The target is a DUF4440 domain-containing protein from Enterobacterales.

Target sequence: MTVVLDEIKALECSLHGVRRKDKLWLEKVLHADFREITRSGVMVDRQQTVAALTAETQDLRLEAEGFQLQTLNESCVILTYKTFLNRGNENRRYTLRASCWTNAGGTGWQMIFHQGTPAAETLTCG

Starting nanobody, numbered sequentially: QVQLQESGGGLVQAGGSLRLSCAASGSTSGIDSMGWYRQAPGKQRELVAAITRGGSTDYANSVKGRFTISRDNAANTVYLQMNSLKPEDTAVYYCNVLKEIVSTLPRDYWGQGTQVTVSS

Co-folded model of the target and the binder:
Amino acid sequence: MTVVLDEIKALECSLHGVRRKDKLWLEKVLHADFREITRSGVMVDRQQTVAALTAETQDLRLEAEGFQLQTLNESCVILTYKTFLNRGNENRRYTLRASCWTNAGGTGWQMIFHQGTPAAETLTCG
Amino acid sequence: QVQLQESGGGLVQAGGSLRLSCAASGSTSGIDSMGWYRQAPGKQRELVAAITRGGSTDYANSVKGRFTISRDNAANTVYLQMNSLKPEDTAVYYCNVLKEIVSTLPRDYWGQGTQVTVSS
Repeated sequence: MTVVLDEIKALECSLHGVRRKDKLWLEKVLHADFREITRSGVMVDRQQTVAALTAETQDLRLEAEGFQLQTLNESCVILTYKTFLNRGNENRRYTLRASCWTNAGGTGWQMIFHQGTPAAETLTCG
Repeated sequence: QVQLQESGGGLVQAGGSLRLSCAASGSTSGIDSMGWYRQAPGKQRELVAAITRGGSTDYANSVKGRFTISRDNAANTVYLQMNSLKPEDTAVYYCNVLKEIVSTLPRDYWGQGTQVTVSS
């Protein structure tokens, strides 16, 4: 089987960069039943996600790290990681993220679910 | 698409107090984190305080016990109460709003900055 952390990580991160503006790419990477929950607690469907990603003109400085892959089977994995916006300082405020990827259709890996959650961080706990 | 209106800066004597306000308007759906950063001349911009929609707060060590952040979610307004001000608090204070339209598109909005000057 060809599932590797690096492959899923690359697909996930393609949505953080310039390829997010490519509607054909998004329709390839996002499963038809894709849904997500934003860190502010809003449920968003695939159509809303594609529309927002393709309309965004602001360059994001989203940094991602701490990727871990949890394999459920050959066609289903969960990716967890955390992100922050790079503001050129050491005070990082993280969002914890999970996504579910499936390849059950045999046409390549597609994201079927994503959720972001504000990290429970304080300056005293580091 | 999000407009930030800052107020409350100025000149104050050491030991004094100021209250900063920042109201977000425009496309405010999806605003989660609001807060304040500051930048003194020749220094990097640093976090002062932040607060999430749920009320979780984060403070720089240098301001703990002296500064209190709060927000009014209905008004999309964040406040910074600054007590026991010291000359080292002198800086331009920037309102910051994090909006998340969809999970991989956080948008970072910054105010124009308001000067806080603390004289000895």

All structures and outcomes here are a structural model's predictions, plausible but never measured.

## Position 58

Q: The binder's Asp58, in CDR2, rests against target Leu123. Would serine in its place bind better or worse?

A: Neither; predicted binding is about the same. Serine finds no lasting partner, suggesting the Leu123 contact matters little. The starting design remains the parent sequence.

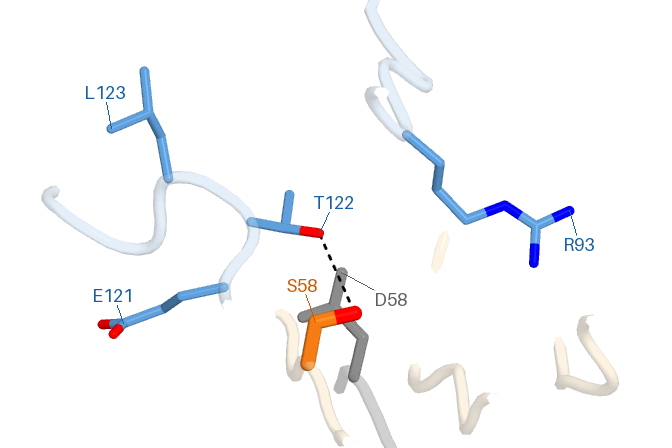
Serine in place of Asp58 near target Leu123, with the old side chain gray, the new orange and target residues blue. Only one of the repeated predictions is pictured each time, with dashes for its possible hydrogen bonds; the text goes by what most predictions agree on, which may be fewer bonds.

## Positions 98, 100 and 103

Q: In CDR3, Leu98 touches target Arg39, Glu100 forms a salt bridge with target Arg97, and Ser103 hydrogen-bonds to target Glu36. With methionine in place of both Leu98 and Glu100, and leucine in place of Ser103, do we lose affinity?

A: Yes, predicted affinity falls sharply, and no reliable binding arrangement emerges. Losing polar partners may be responsible, but no single replacement can be blamed.

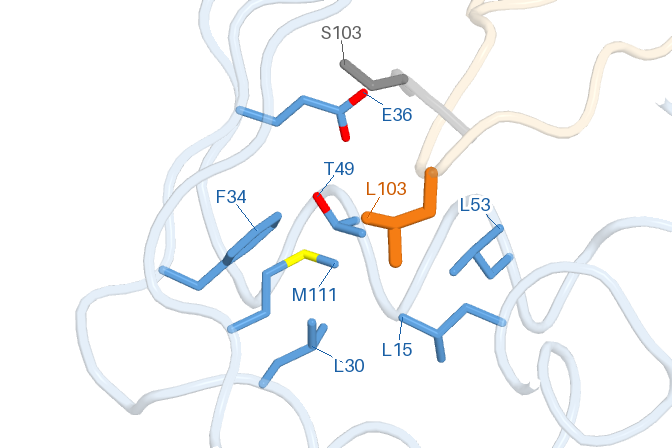
Leucine in place of Ser103, near target Phe34 and Glu36.

## Position 106

Q: Pro106 in CDR3 lies against target Leu62. Could you tell me whether glutamine in its place is likely to hurt the interaction?

A: No, it should help greatly. Glutamine meets target Leu85, and the nanobody shifts, bringing CDR2 against target Asn91, Arg93 and Glu121. Removing proline's rigid ring may let the loop settle differently. This mutant becomes the parent sequence.

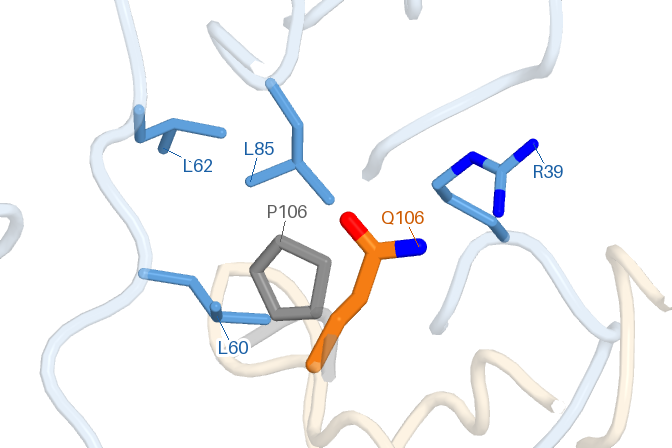
Glutamine in place of Pro106, near target Leu62 and Leu85.

## Position 100

Q: Glu100 now hydrogen-bonds to target Thr38, Arg39 and Ser40. Briefly: lysine in its place, and binding?

A: It severely impairs predicted binding, leaving no dependable pose. Lysine cannot accept hydrogen bonds with its side chain, and its positive charge probably clashes with Arg39.

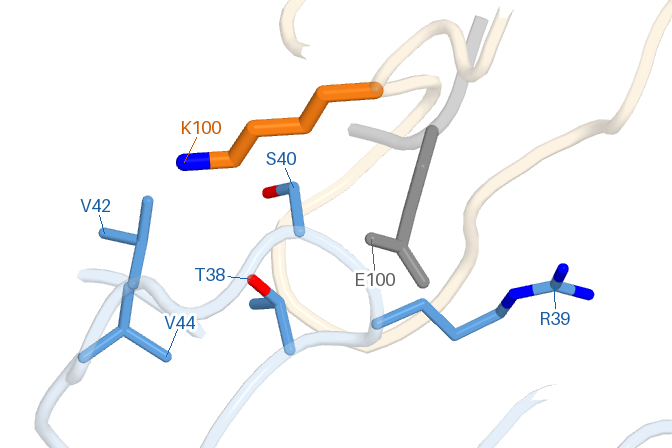
Lysine in place of Glu100, beside target Thr38, Arg39 and Ser40.

## Position 98

Q: Leu98 now sits against target Leu85. Would methionine in its place be expected to raise or lower binding?

A: Lower it, most likely. Methionine touches target Leu85 and Arg87, but Glu100 loses its hydrogen bond to target Thr38. Branched leucine may fit better than a longer, flexible chain.

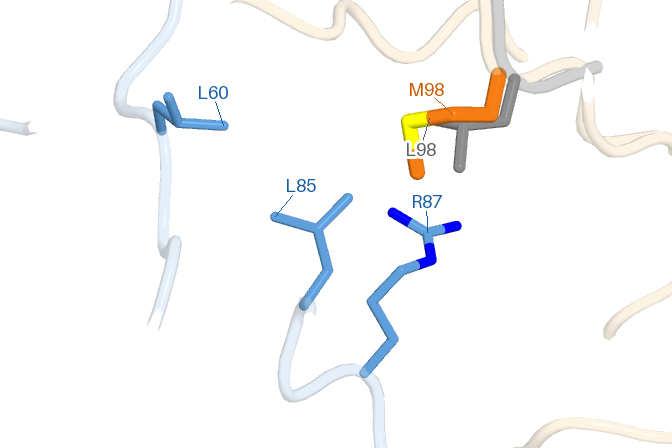
Methionine in place of Leu98, beside target Leu85 and Arg87.

## Position 56

Q: Ser56 in CDR2 hydrogen-bonds to target Glu121. Quick check on glutamine in its place: gain, loss or wash?

A: A predicted wash. Glutamine still touches Glu121 but bonds to target Arg93, apparently an even trade. The parent sequence keeps serine.

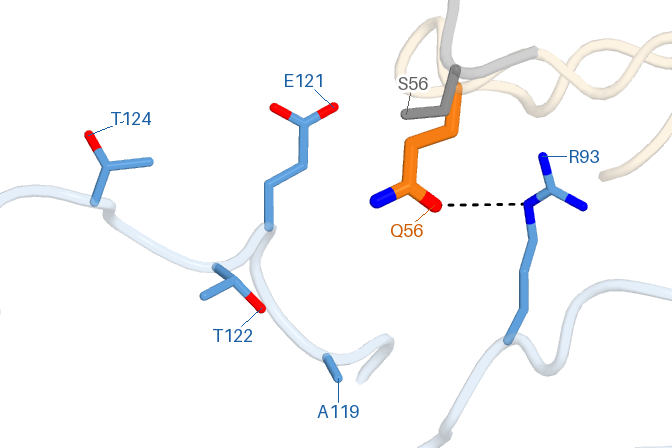
Glutamine in place of Ser56, near target Arg93 and Glu121.

## Position 103

Q: Ser103 hydrogen-bonds to target Glu36, Arg97 and His114. Would glutamine in its place bind better or worse than the parent sequence?

A: Worse, by prediction. Glutamine touches Glu36 and His114 but hydrogen-bonds only through its backbone. This spot against the target's strands may suit a smaller side chain.

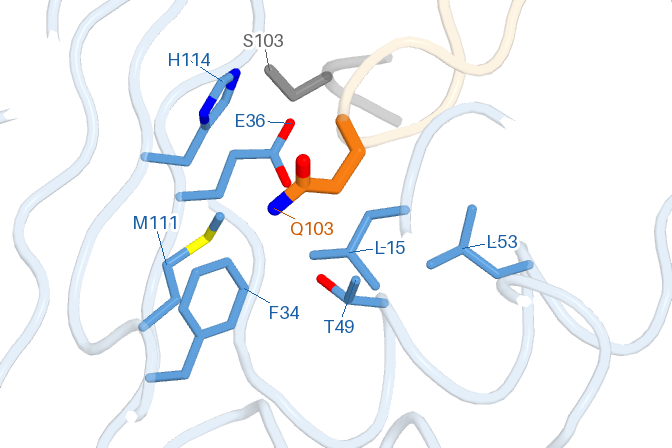
Glutamine in place of Ser103, near target Glu36 and His114.

## Positions 98, 102 and 107

Q: Leu98 touches target Leu85, Val102 nestles against target Ala52 and Leu53, and Arg107 pairs with target Glu56. With isoleucine in place of Leu98, lysine in place of Val102 and asparagine in place of Arg107, do we lose affinity?

A: Yes, predicted affinity plunges, with no convincing complex. Placing a charge on a hydrophobic helix patch and removing a salt bridge could both contribute.

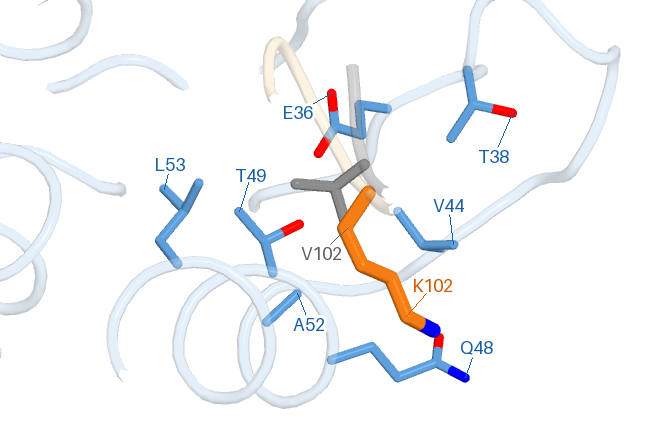
Lysine in place of Val102, near target Ala52 and Leu53.

## Position 98 again

Q: Could you tell me whether histidine in place of Leu98, the neighbor of target Leu85, is likely to hurt?

A: Yes, it likely hurts badly, and the model cannot place the nanobody with confidence. A polar ring is probably a poor match for Leu85.

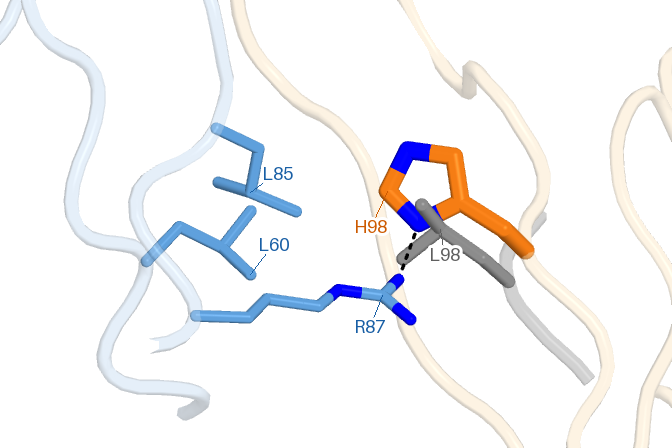
Histidine in place of Leu98, near target Leu60, Leu85 and Arg87.

## A ring at position 98

Q: Briefly: tryptophan in place of Leu98, against target Leu85, and binding?

A: Predicted binding is greatly impaired. Tryptophan leaves Leu85 for target Arg39, and Glu100 loses some hydrogen bonds. Together with methionine, this suggests that shape matters here as well as hydrophobicity.

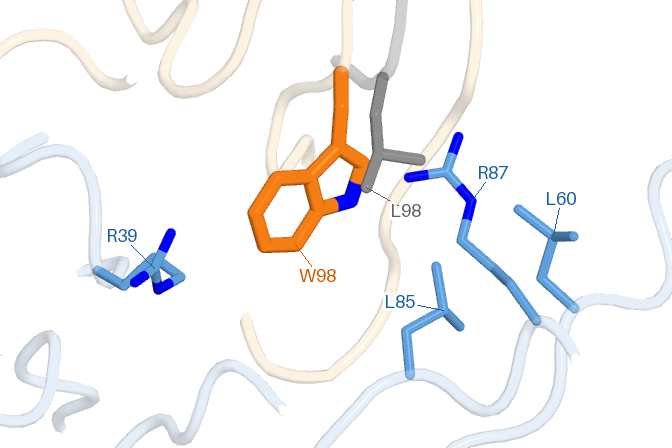
Tryptophan in place of Leu98, near target Arg39 and Leu85.

## Position 100 again

Q: Glu100 hydrogen-bonds along target Thr38 to Ser40. Would methionine in its place be expected to raise or lower binding?

A: Lower it, most likely. Methionine lies against the same residues without bonding to them, so this polar stretch seems to need more than packing.

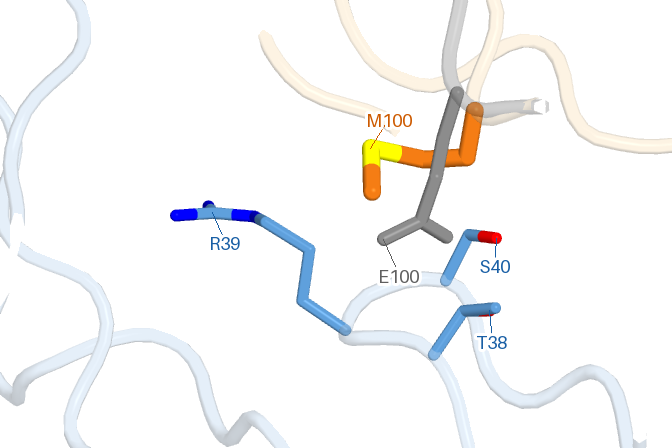
Methionine in place of Glu100, beside target Thr38, Arg39 and Ser40.

## Position 103 again

Q: Quick check on lysine in place of Ser103, which bonds to target Glu36, Arg97 and His114: gain, loss or wash?

A: A predicted loss, although lysine forms a salt bridge with target Glu12 and hydrogen bonds with target His16 and Tyr81. Glu100 loses bonds nearby, so fitting the long chain may disturb the loop.

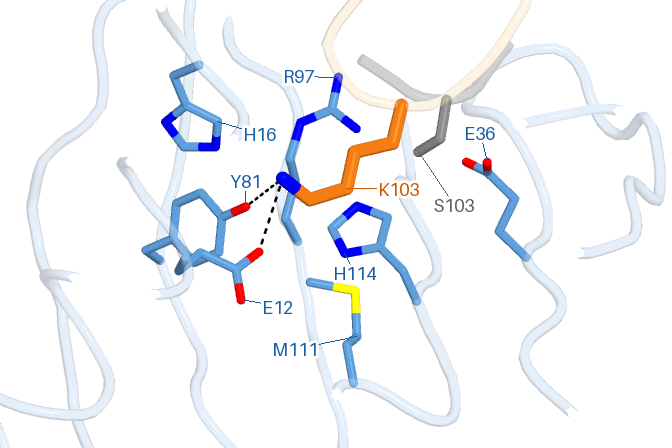
Lysine in place of Ser103, near target Glu12, His16 and Tyr81.

## Positions 32, 54 and 103

Q: Asp32 in CDR1 pairs with target Arg39, Gly54 grazes target Glu121, and Ser103 bonds to target Glu36. Would asparagine in place of Asp32, leucine in place of Gly54 and glycine in place of Ser103 bind better or worse?

A: Far worse, the model predicts. Asparagine only brushes Arg39, leucine finds no steady partner, and glycine offers only backbone bonds. The lost salt bridge and hydroxyl are both suspects.

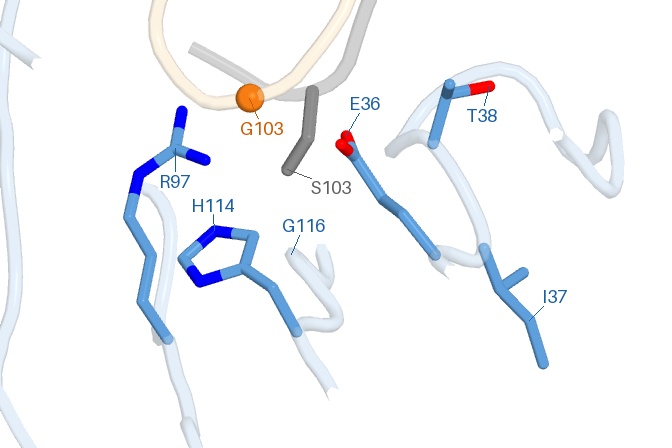
Glycine in place of Ser103, near target Glu36, Arg97 and His114.

## Positions 58, 105 and 106

Q: Asp58 bonds to target Asn91, near the like-charged Glu90. Leu105 covers target Ala52, Leu53 and Glu56, and Gln106 touches target Leu85. With histidine in place of Asp58, asparagine in place of Leu105 and leucine in place of Gln106, do we lose affinity?

A: Yes, predicted affinity falls, and the pose moves. Histidine hardly reaches Asn91, asparagine bonds to Glu56 but leaves Ala52, and leucine keeps the Leu85 contact. Poorer hydrophobic cover of the helix is one possible cause.

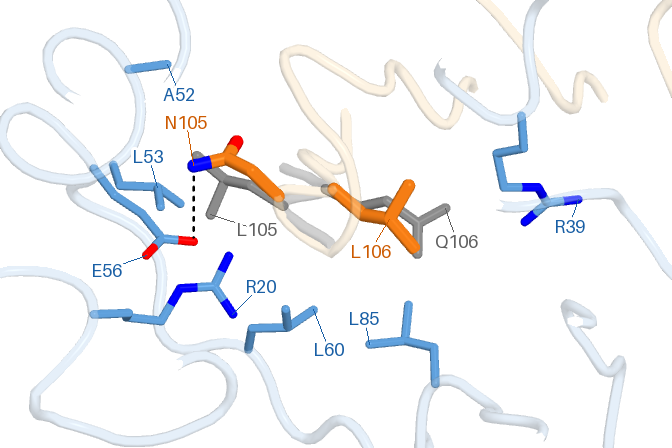
Asparagine in place of Leu105 and leucine in place of Gln106, near target Leu53, Glu56 and Leu85.

## Positions 30, 50 and 100

Q: Gly30 skims target Ser40, Ala50 has no steady partner, and Glu100 bonds along target Thr38 to Ser40. Are asparagine in place of both Gly30 and Glu100, and leucine in place of Ala50, likely to hurt?

A: No, they should actually help. Both asparagines hydrogen-bond to Ser40, Asn100 also bonds to target Arg39, and leucine brushes target Arg93. Neutral polar groups may suit this loop, though the credit cannot be divided. All three replacements enter the parent sequence.

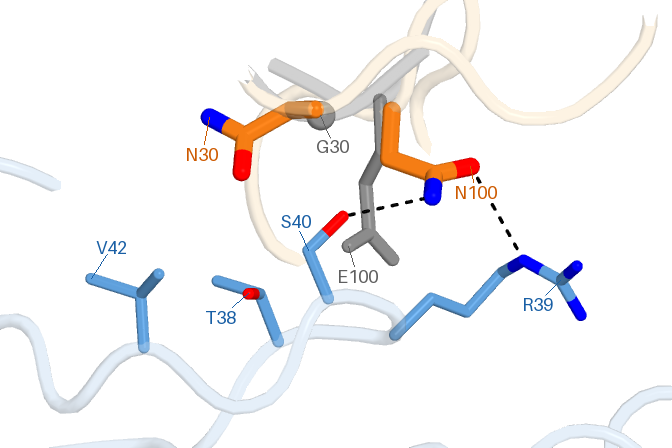
Asparagine in place of Glu100 and Gly30, near target Arg39 and Ser40.

## Positions 57, 100 and 106

Q: Thr57 grazes target Arg93 and Thr124, Asn100 bonds to target Arg39 and Ser40, and Gln106 touches target Leu85. Briefly: glutamine in place of Thr57, arginine in place of Asn100, tyrosine in place of Gln106, and binding?

A: Predicted binding suffers heavily, with no trustworthy pose. Arginine beside Arg39 echoes the earlier lysine, but the other replacements may contribute.

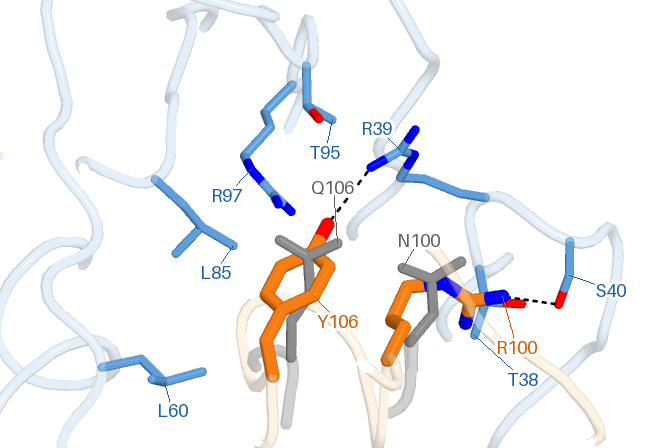
Tyrosine in place of Gln106 and arginine in place of Asn100, near target Arg39 and Leu85.

## Position 96

Q: Asn96 in CDR3 lightly touches target Arg87. Would arginine in its place be expected to raise or lower binding?

A: Lower it greatly, most likely. The new arginine sits close to Arg87, which loses its hydrogen bond to the binder's Tyr37. Charge repulsion is the probable cause.

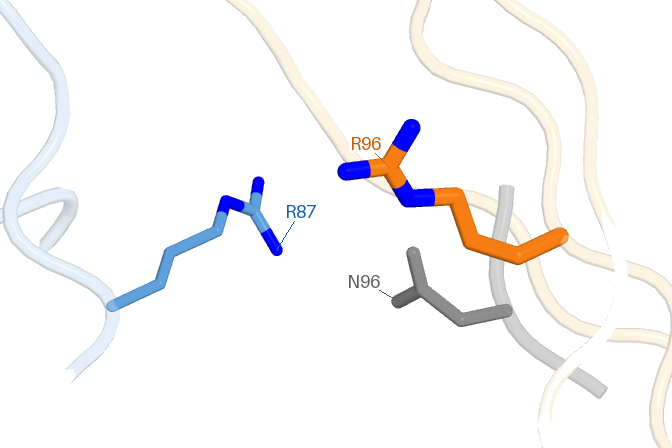
Arginine in place of Asn96, beside target Arg87.

## Position 53

Q: The binder's Arg53, in CDR2, makes no lasting target contact. Quick check on isoleucine in its place: gain, loss or wash?

A: A predicted gain, and the mutant becomes the parent sequence. Isoleucine has no steady partner either, and the binder's Asp58 loses a salt bridge to target Arg93, so the contacts do not explain the result.

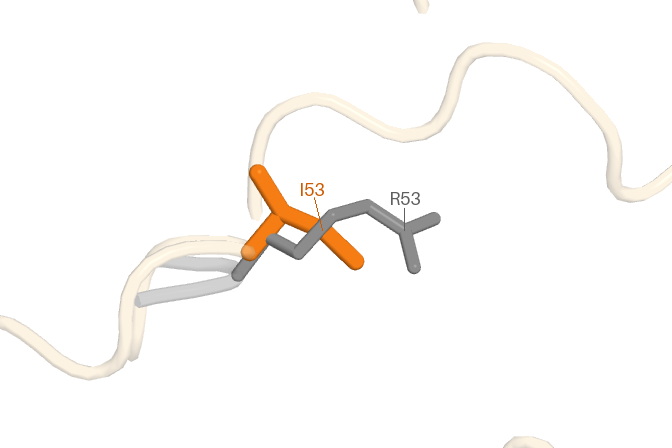
Isoleucine in place of Arg53, with no target residue close enough to draw.

## What this target wants

The best design carries Asn30, Leu50, Ile53, Asn100 and Gln106, and is predicted to bind far better than the start.

Final sequence: QVQLQESGGGLVQAGGSLRLSCAASGSTSNIDSMGWYRQAPGKQRELVALITIGGSTDYANSVKGRFTISRDNAANTVYLQMNSLKPEDTAVYYCNVLKNIVSTLQRDYWGQGTQVTVSS

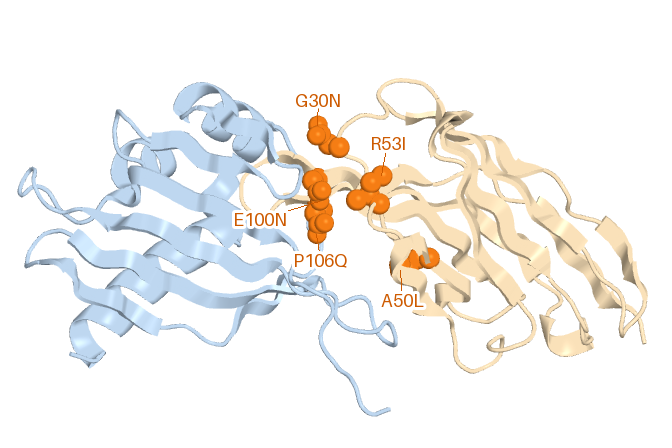
The final complex, with the target pale blue, the binder pale orange and changed side chains as orange spheres.

The predictions favor an interface carried by CDR3. They prefer leucine at 98 against target Leu85, a hydrogen-bonding asparagine or glutamate at 100 beside target Arg39 and Ser40, and small serine at 103, whose backbone bonds to target Glu36 and Arg97. Glutamine in place of Pro106 gives the largest predicted single gain.

The best design also keeps hydrophobic Val102 and Leu105 against the helix around target Leu53, and salt bridges from Asp32, Arg107 and Asp108 to target Arg39, Glu56 and Arg87, respectively, though none is tested alone.

The predictions argue against positive charge at 96 or 100, near the target's arginines, and against methionine at 100, rings or methionine at 98, and long side chains at 103, even when they add contacts.